The target is large ribosomal subunit protein uL23.

Target sequence (residues named without a prefix): MNTAQATKIIIRPYITEKTFALIEKDARICFIVDTESNKNMIKEAIKTLYEEDAIDINTARTISGKKAFVKFETVEKARDLATKIGML

Starting antibody Fv (heavy chain H: and light chain L:, each numbered sequentially): VH: QVQLVQSGAEVKKPGSSVKVSCKASGGSFKYHVTHWVRQAPGQGLEWMGGIFTFWGRTDYNQRFKGRVTITADESTSTAYMELSSLRSEDTAVYYCARLPVPYFEGGNKDYWGQGTLVTVSS VL: DIVMTQTPLSLSVTPGQPASISCRSSQSVVHITGVQRLHWYLQKPGQSPQLLIYFASNRFSGVPDRFSGSGSGTDFTLKISRVEAEDVGVYYCMQVRGIPLTFGQGTKLEIK

In silico complex, binder last:
């Protein structure tokens, strides 16, 4: 998967106080993802864009779009990635 | 609606320290970065640093390294900026601010305190 | 440090006429997410800075539509289609891509 394909799958971070709390609570970052994407596509896109391994992914369709709650190996890795992708 | 209210003006001697407070009201404190920006009389704006209380993360402008300490007290929703070893060129208005964050739901926010004049003179 | 350079530093405009301010950065202000991490502020006399345009082209809430921002990478422009008396003050661009965050020198806008 190249960067262009990955950018079509991972659209943007979804940032609220509740999704910030998930970083500390469960090492998860929430993204808006392409509605036709599946968990394997999301996992591959995260690796392509950010060079990190998603160890679990939950998805939900909402009014805001399709959300992916992506779990990383540690809270520290999730914090570092959130900082790197401009969530601050 | 968030409001940032800063402590009052101060007159200081060279070599001393000043600590400016910035109290946030309305909305969450710990999930936001508080930035500090100063402006010398008739001059432009200069970023000093910022703090993200939730993770205890602080970033500083290296030109102030060793002289600036930025802290926060979540229980009072107050951020602080302390500048030590004051010089006459530190005479400025000091602002606290919250700046836009990309993709923050509920729209982007931008809030500035009213400014705190710090005068350093012999 | 990313150096932000504004031109012109001073601008005198007849009411109703357009104005344009340039901001150039020494390095790209594009974040890895594609966001142009560049803001425009107006500081009216005796006031705190107020946001006009965020992330290069987004007009902040309550800002009149005569203000627009454009550009990408290292070259950004703020335009005022019809200058009004209330637009007097100093305009700053600000990059929020890299630490330290940095401002342009400011552009003072006056009415002729």
């Amino acid at each position: 998967m190249n960067t262009a394909q990955a950018t079509k799958i991972i659209i943007r971070p979804y940032i609220t106080e509740k999704t910030f709390a998930l970083i500390e609570k469960d090492a998860r970052i929430c993204f808006i993802v392409d509605t036709e994407s599946n968990k394997n596509m999301i996992k591959e896109a995260i690796k392509t864009l950010y060079e990190e391994d998603a160890i679990d992914i939950n998805t939900a369709r909402t009014i805001s779009g399709k959300k992916a709650f992506v779990k990383f190996e540690t809270v520290e890795k999730a914090r570092d990635l959130a900082t790197k992708i401009g969530m601050l | 609606q968030v409001q940032l209210v800063q402590s009052g003006a101060e007159v200081k001697k060279p070599g001393s320290s000043v600590k400016v407070s910035c109290k946030a009201s309305g909305g969450s404190f710990k999930y936001h970065v508080t930035h500090w920006v100063r402006q010398a009389p008739g001059q432009g704006l200069e970023w000093m640093g910022g703090i993200f209380t939730f993770w205890g993360r602080t970033d500083y402008n290296q030109r102030f390294k060793g002289r600036v300490t930025i802290t926060a007290d979540e229980s009072t929703s107050t951020a602080y900026m302390e500048l030590s070893s004051l010089r006459s060129e530190d005479t400025a208005v000091y602002y606290c601010a919250r700046l836009p964050v990309p993709y923050f739901e509920g729209g982007n926010k931008d809030y500035w305190g009213q400014g705190t004049l710090v005068t350093v003179s012999s | 440090d990313i150096v932000m350079t504004q031109t012109p530093l001073s601008l005198s405009v007849t009411p109703g006429q357009p104005a344009s301010i340039s901001c150039r950065s020494s390095q790209s202000v594009v974040h890895i997410t594609g966001v142009q991490r560049l803001h425009w502020y107006l500081q009216k006399p005796g006031q705190s800075p107020q946001l006009l345009i965020y992330f290069a082209s987004n007009r902040f809430s309550g800002v009149p539509d005569r203000f627009s921002g454009s550009g990408s990478g290292t070259d950004f422009t703020l335009k005022i289609s019809r200058v009004e008396a209330e637009d007097v003050g100093v305009y700053y661009c600000m990059q929020v891509r890299g630490i330290p965050l940095t401002f342009g020198q400011g552009t003072k806008l006056e009415i002729k």

All structures and binding changes here are computed predictions rather than measurements.

## Trial 1: L:His31

Problem: Estimate whether L:p.His31Tyr improves, impairs or maintains binding.

Solution: It likely maintains binding, so the starting design remains the current lead. In CDR-L1, L:His31 hydrogen-bonds to the Lys84 backbone and rests against Ile85. Tyrosine keeps both contacts, adds a bond to the Thr83 backbone and lies against Lys84 and Gly86. These extra contacts bring no clear predicted gain.

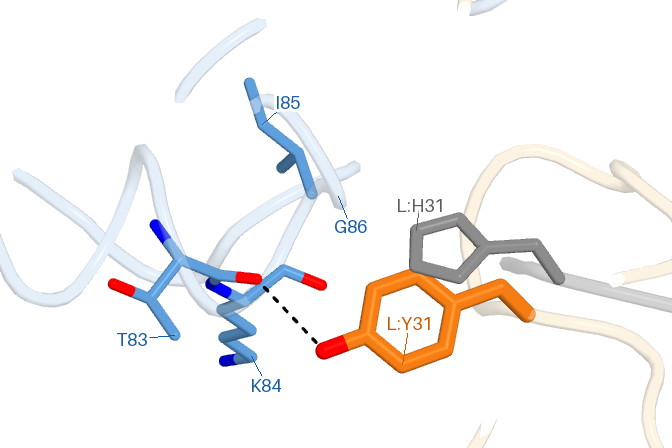
L:p.His31Tyr is shown with the old side chain gray, the new one orange, and target residues Thr83, Lys84, Ile85 and Gly86 blue. Dashes in these pictures mark polar contacts in a single prediction; only those that persist from model to model count as bonds in the text.

## Trial 2: L:His31

Problem: Suppose L:p.His31Asp is introduced. What happens to binding?

Solution: Predicted binding increases, and this becomes the current lead. Aspartate gives up the backbone hydrogen bond and only grazes Lys84 and Ile85. Elsewhere, H:Arg57 meets Leu88, H:Pro102 meets Gly86 and L:Ile32 meets Ile85, while H:Val101 leaves Leu88. The benefit may come from this resettling, or from a negative charge near Lys84.

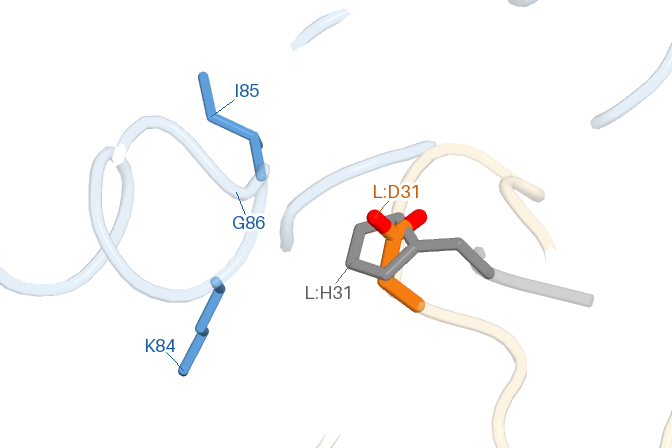
L:p.His31Asp is shown beside Lys84, Ile85 and Gly86.

## Trial 3: L:Ile32

Problem: Is L:p.Ile32Pro an upgrade over the current lead?

Solution: No, it is predicted to be a sideways move and is not kept. Proline retains this CDR-L1 position's contacts with Lys84 and Ile85 but loses Tyr50, suggesting that touching Tyr50 matters little.

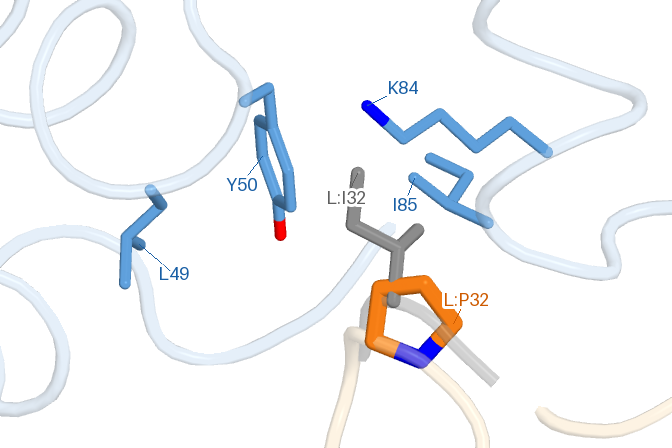
L:p.Ile32Pro is shown with Leu49, Tyr50, Lys84 and Ile85.

## Trial 4: H:Trp55, H:Tyr103 and L:Thr33

Problem: Can the H:p.Trp55Glu/H:p.Tyr103Leu/L:p.Thr33Ser variant out-bind the current lead?

Solution: No, it is predicted to fall far short and is discarded. In the lead, H:Trp55 of CDR-H2 touches Ile23, Glu24, Arg79, Ala82 and Leu88 and hydrogen-bonds to Glu24. H:Tyr103 of CDR-H3 lies along Arg12, Pro13 and Ile15, and L:Thr33 of CDR-L1 meets Ile85. The variant cannot be placed reliably on the target, so its contacts are unknown. Losing two aromatic side chains is a plausible cause, but no single replacement can be blamed.

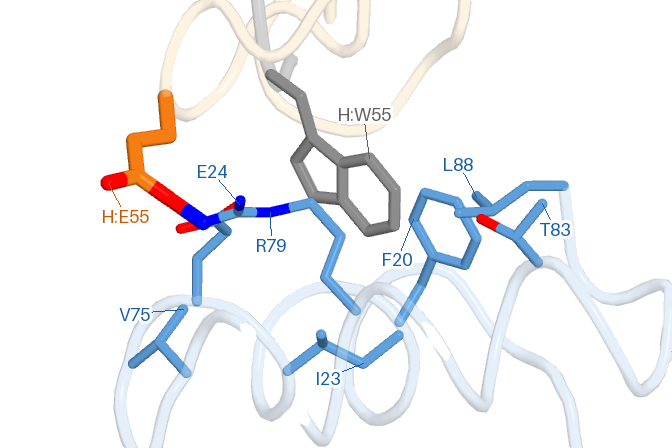
H:p.Trp55Glu is shown with Phe20, Ile23, Glu24, Val75, Arg79, Thr83 and Leu88.

## Trial 5: H:Trp55

Problem: The bar is binding at least as good as the current lead's. Does H:p.Trp55Gln clear it?

Solution: No, its predicted binding falls short, and the lead stands. Glutamine holds none of tryptophan's contacts, and a new salt bridge between H:Arg57 and Asp80 does not make up the loss. An amide can donate a hydrogen bond, but probably cannot replace a broad ring spanning several target side chains.

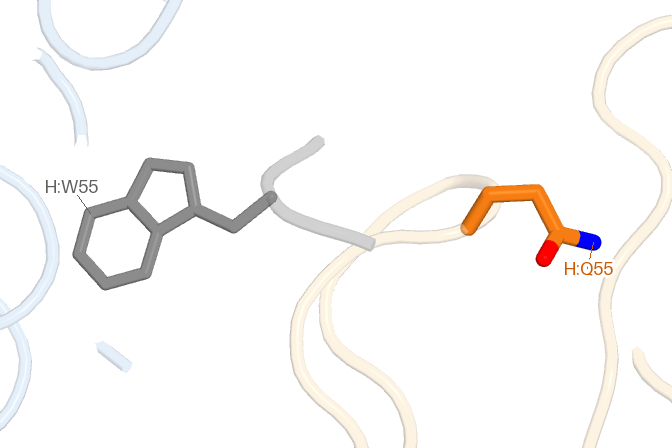
H:p.Trp55Gln is shown with the old binder laid onto the new pose and no target residue near enough to draw.

## Trial 6: H:Phe54

Problem: Estimate whether H:p.Phe54Leu improves, impairs or maintains binding.

Solution: It likely improves binding and is carried forward. In the lead, this CDR-H2 phenylalanine touches Ala21 and Glu24, whereas leucine touches Phe20 and Glu24. A smaller, branched hydrophobic side chain may fit better against the Phe20 ring, even though neighbouring H:Trp55 loses its packing with Ile23 and Glu24.

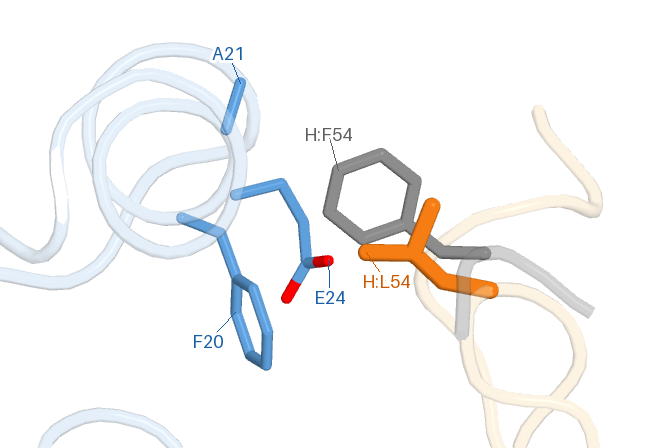
H:p.Phe54Leu is shown beside Phe20, Ala21 and Glu24.

## Trial 7: L:Arg37

Problem: If L:p.Arg37Lys is introduced, what happens to binding?

Solution: Predicted binding stays put, and so does the lead. This CDR-L1 arginine hydrogen-bonds to the Gly86 backbone, while lysine only brushes that residue. The bond appears dispensable, at least when the positive charge is preserved.

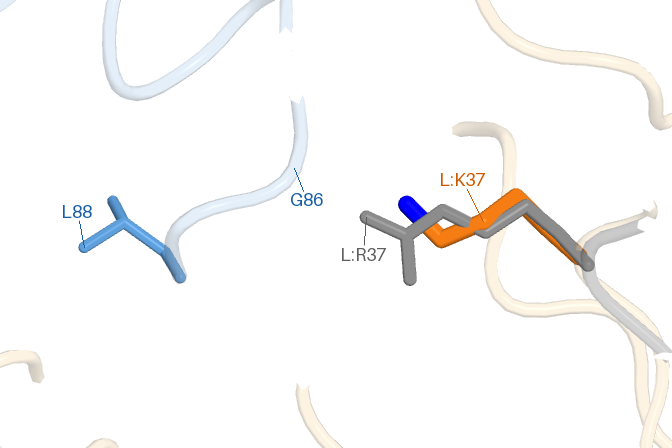
L:p.Arg37Lys is shown with Gly86 and Leu88.

## Trial 8: H:Gly56

Problem: Is H:p.Gly56Asp an upgrade over the current lead?

Solution: No, the prediction is a sideways move, and glycine stays. Neither residue makes a lasting target contact from this CDR-H2 position, which may be why the added charge is tolerated.

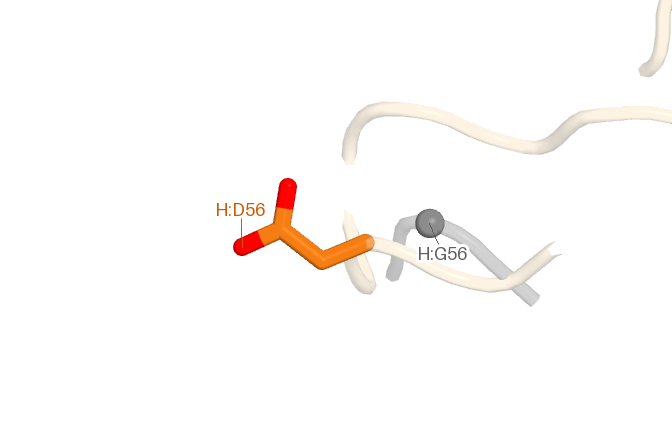
H:p.Gly56Asp is shown with no target residue close enough to draw.

## Trial 9: H:Phe52

Problem: Can the H:p.Phe52Glu variant out-bind the current lead?

Solution: No, its modelled binding is far weaker, and it is dropped. H:Phe52 in CDR-H2 sits against Phe20 and Leu88. Glutamate keeps Leu88 and hydrogen-bonds to Thr83, but loses Phe20. H:Leu54 also leaves Phe20, and H:Ser28 and H:Tyr31 lose contacts with Glu17. A polar side chain seems a poor substitute for a ring bridging two hydrophobic residues.

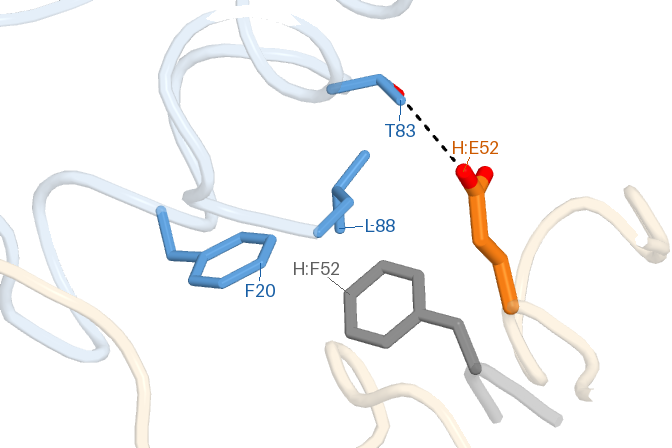
H:p.Phe52Glu is shown with Phe20, Thr83 and Leu88.

## Trial 10: H:Trp55, L:Ile32 and L:Thr33

Problem: Does H:p.Trp55Gln/L:p.Ile32Trp/L:p.Thr33Ser at least match the current lead?

Solution: No, it is predicted to fall far short, and none of it is kept. H:Gln55 retains only Arg79, losing Phe20, Leu88 and the bond to Glu24. L:Trp32 keeps Ile85 and trades Lys84 for Tyr50, while L:Ser33 lets go of Ile85. The glutamine was unfavorable alone in an earlier lead and probably contributes, but the three effects cannot be separated here.

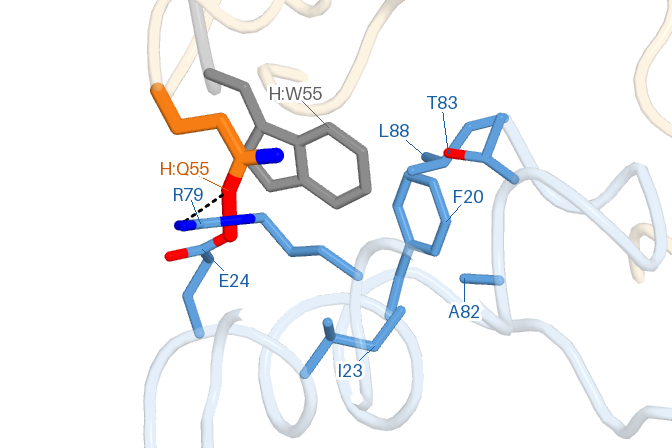
H:p.Trp55Gln is shown with Phe20, Ile23, Glu24, Arg79, Ala82, Thr83 and Leu88.

## Trial 11: H:Tyr103

Problem: Estimate whether H:p.Tyr103Gly improves, impairs or maintains binding.

Solution: It likely impairs binding, so tyrosine stays. H:Tyr103 covers Arg12, Pro13 and Ile15 and shares a backbone hydrogen bond with Ile15. Glycine scarcely reaches Pro13 and Ile15, and the bond disappears. Neighbours H:Pro102 and H:Phe104 also lose contacts, so removing the ring may loosen CDR-H3 as well as shrink the interface.

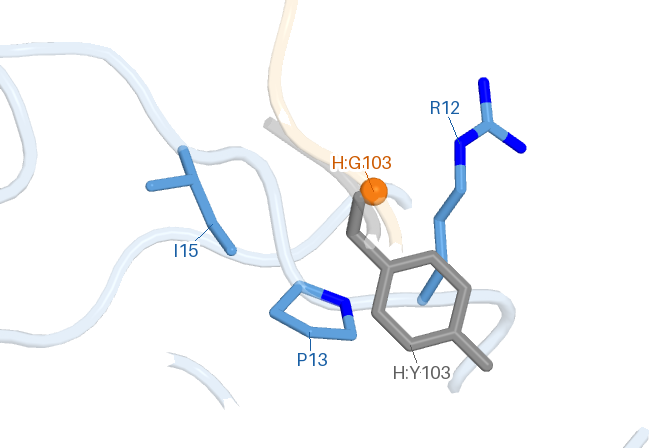
H:p.Tyr103Gly is shown beside Arg12, Pro13 and Ile15.

## Trial 12: H:Phe52

Problem: Suppose H:p.Phe52Gln is introduced. What happens to binding?

Solution: Predicted binding decreases sharply, and the lead is unchanged. Like glutamate, glutamine keeps Leu88 but loses Phe20. Because glutamine is neutral, the shared problem is probably the missing hydrophobic ring rather than charge.

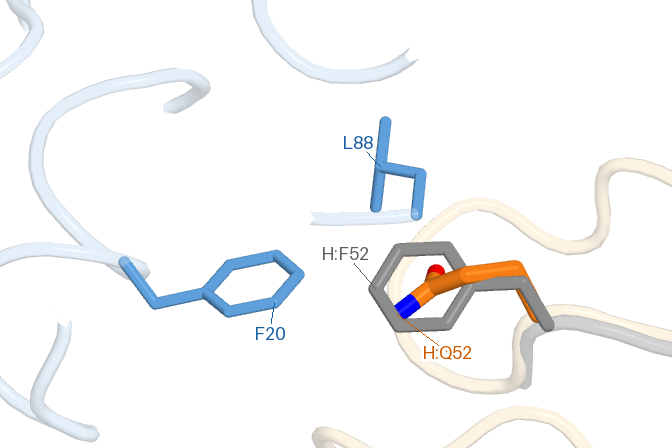
H:p.Phe52Gln is shown with Phe20 and Leu88.

## Trial 13: H:Arg57, H:Phe104 and H:Glu105

Problem: Is H:p.Arg57Lys/H:p.Phe104Trp/H:p.Glu105Leu an upgrade over the current lead?

Solution: Yes, it is a predicted upgrade, and all three replacements are carried forward. In CDR-H3, H:Trp104 keeps phenylalanine's contacts with Ile15 and Thr16, extends to Glu17 and Phe20, and hydrogen-bonds to the Met87 backbone. H:Leu105 gives up glutamate's salt bridge with Arg12 and contact with Tyr14, but retains Thr16 and the backbone bond with Ile15. In CDR-H2, H:Lys57 loses arginine's hydrogen bond to Thr83. Tryptophan's larger ring and NH donor offer a tempting explanation, but the gain belongs to the combination.

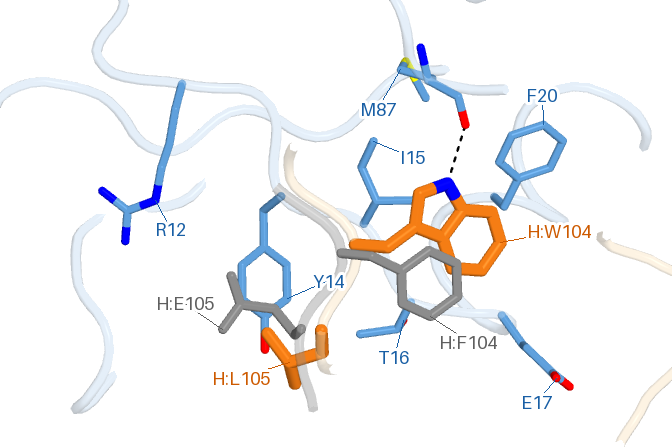
H:p.Phe104Trp/H:p.Glu105Leu is shown with Arg12, Tyr14, Ile15, Thr16, Glu17, Phe20 and Met87.

## Trial 14: H:Pro102

Problem: Can the H:p.Pro102Lys variant out-bind the current lead?

Solution: No, its computed binding falls short, and proline stays. H:Pro102 nestles against Gly86, which lysine hardly touches, and L:Arg37 also loses its bond there. Since that bond seemed dispensable earlier, proline's close fit or its stiffening of CDR-H3 is the likelier loss.

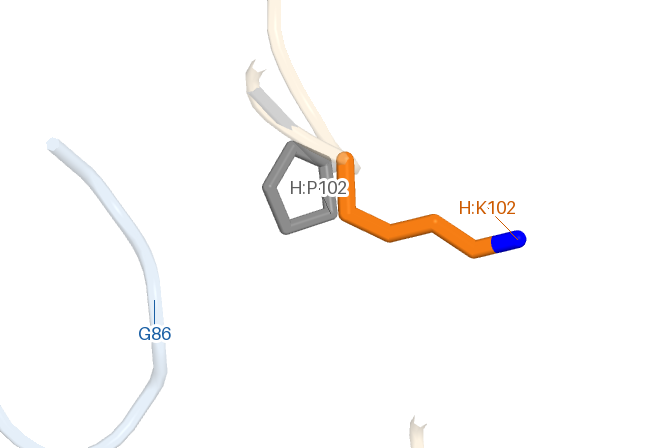
H:p.Pro102Lys is shown beside Gly86.

## Trial 15: L:Ile32

Problem: With the current lead as the bar, does L:p.Ile32Leu reach it?

Solution: Yes, it is predicted to match the lead, though it is not adopted. Leucine touches Lys84 and Ile85 just as isoleucine does. Together with the proline result, this suggests that several modest nonpolar side chains can serve here.

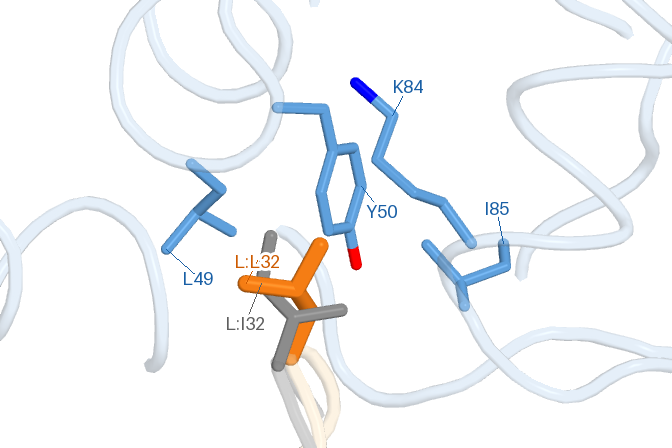
L:p.Ile32Leu is shown with Leu49, Tyr50, Lys84 and Ile85.

## What the predictions favor

The best design carries L:p.His31Asp/H:p.Phe54Leu/H:p.Arg57Lys/H:p.Phe104Trp/H:p.Glu105Leu. Its interface is confidently modelled, and its predicted binding is far better than the starting design's.

Final sequence: VH: QVQLVQSGAEVKKPGSSVKVSCKASGGSFKYHVTHWVRQAPGQGLEWMGGIFTLWGKTDYNQRFKGRVTITADESTSTAYMELSSLRSEDTAVYYCARLPVPYWLGGNKDYWGQGTLVTVSS VL: DIVMTQTPLSLSVTPGQPASISCRSSQSVVDITGVQRLHWYLQKPGQSPQLLIYFASNRFSGVPDRFSGSGSGTDFTLKISRVEAEDVGVYYCMQVRGIPLTFGQGTKLEIK

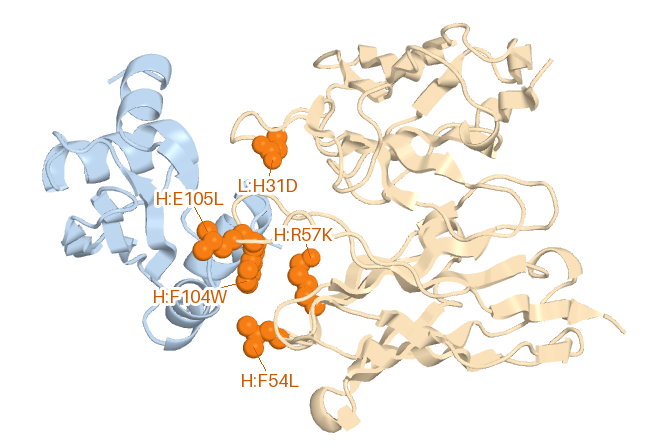
The final complex is shown with the target pale blue, the binder pale orange and the side chains that differ from the start as orange spheres.

The predictions favor hydrophobic coverage of the target's Phe20 and Leu88 by CDR-H2, with aromatic rings at H:52 and H:55 and leucine at H:54. In CDR-H3, they favor H:Pro102 against Gly86 and H:Tyr103 along Arg12, Pro13 and Ile15. H:Trp104 and H:Leu105, beside Ile15 and Thr16, are supported as a set with H:Lys57.

The light chain appears more forgiving. Near Lys84 and Ile85, aspartate is preferred at L:31, and a modest nonpolar residue suffices at L:32. The replacements to avoid are polar substitutes for H:Phe52 or H:Trp55, glycine for H:Tyr103 and lysine for H:Pro102. In these models, a new hydrogen bond or salt bridge does not repay the loss of a well-seated aromatic ring.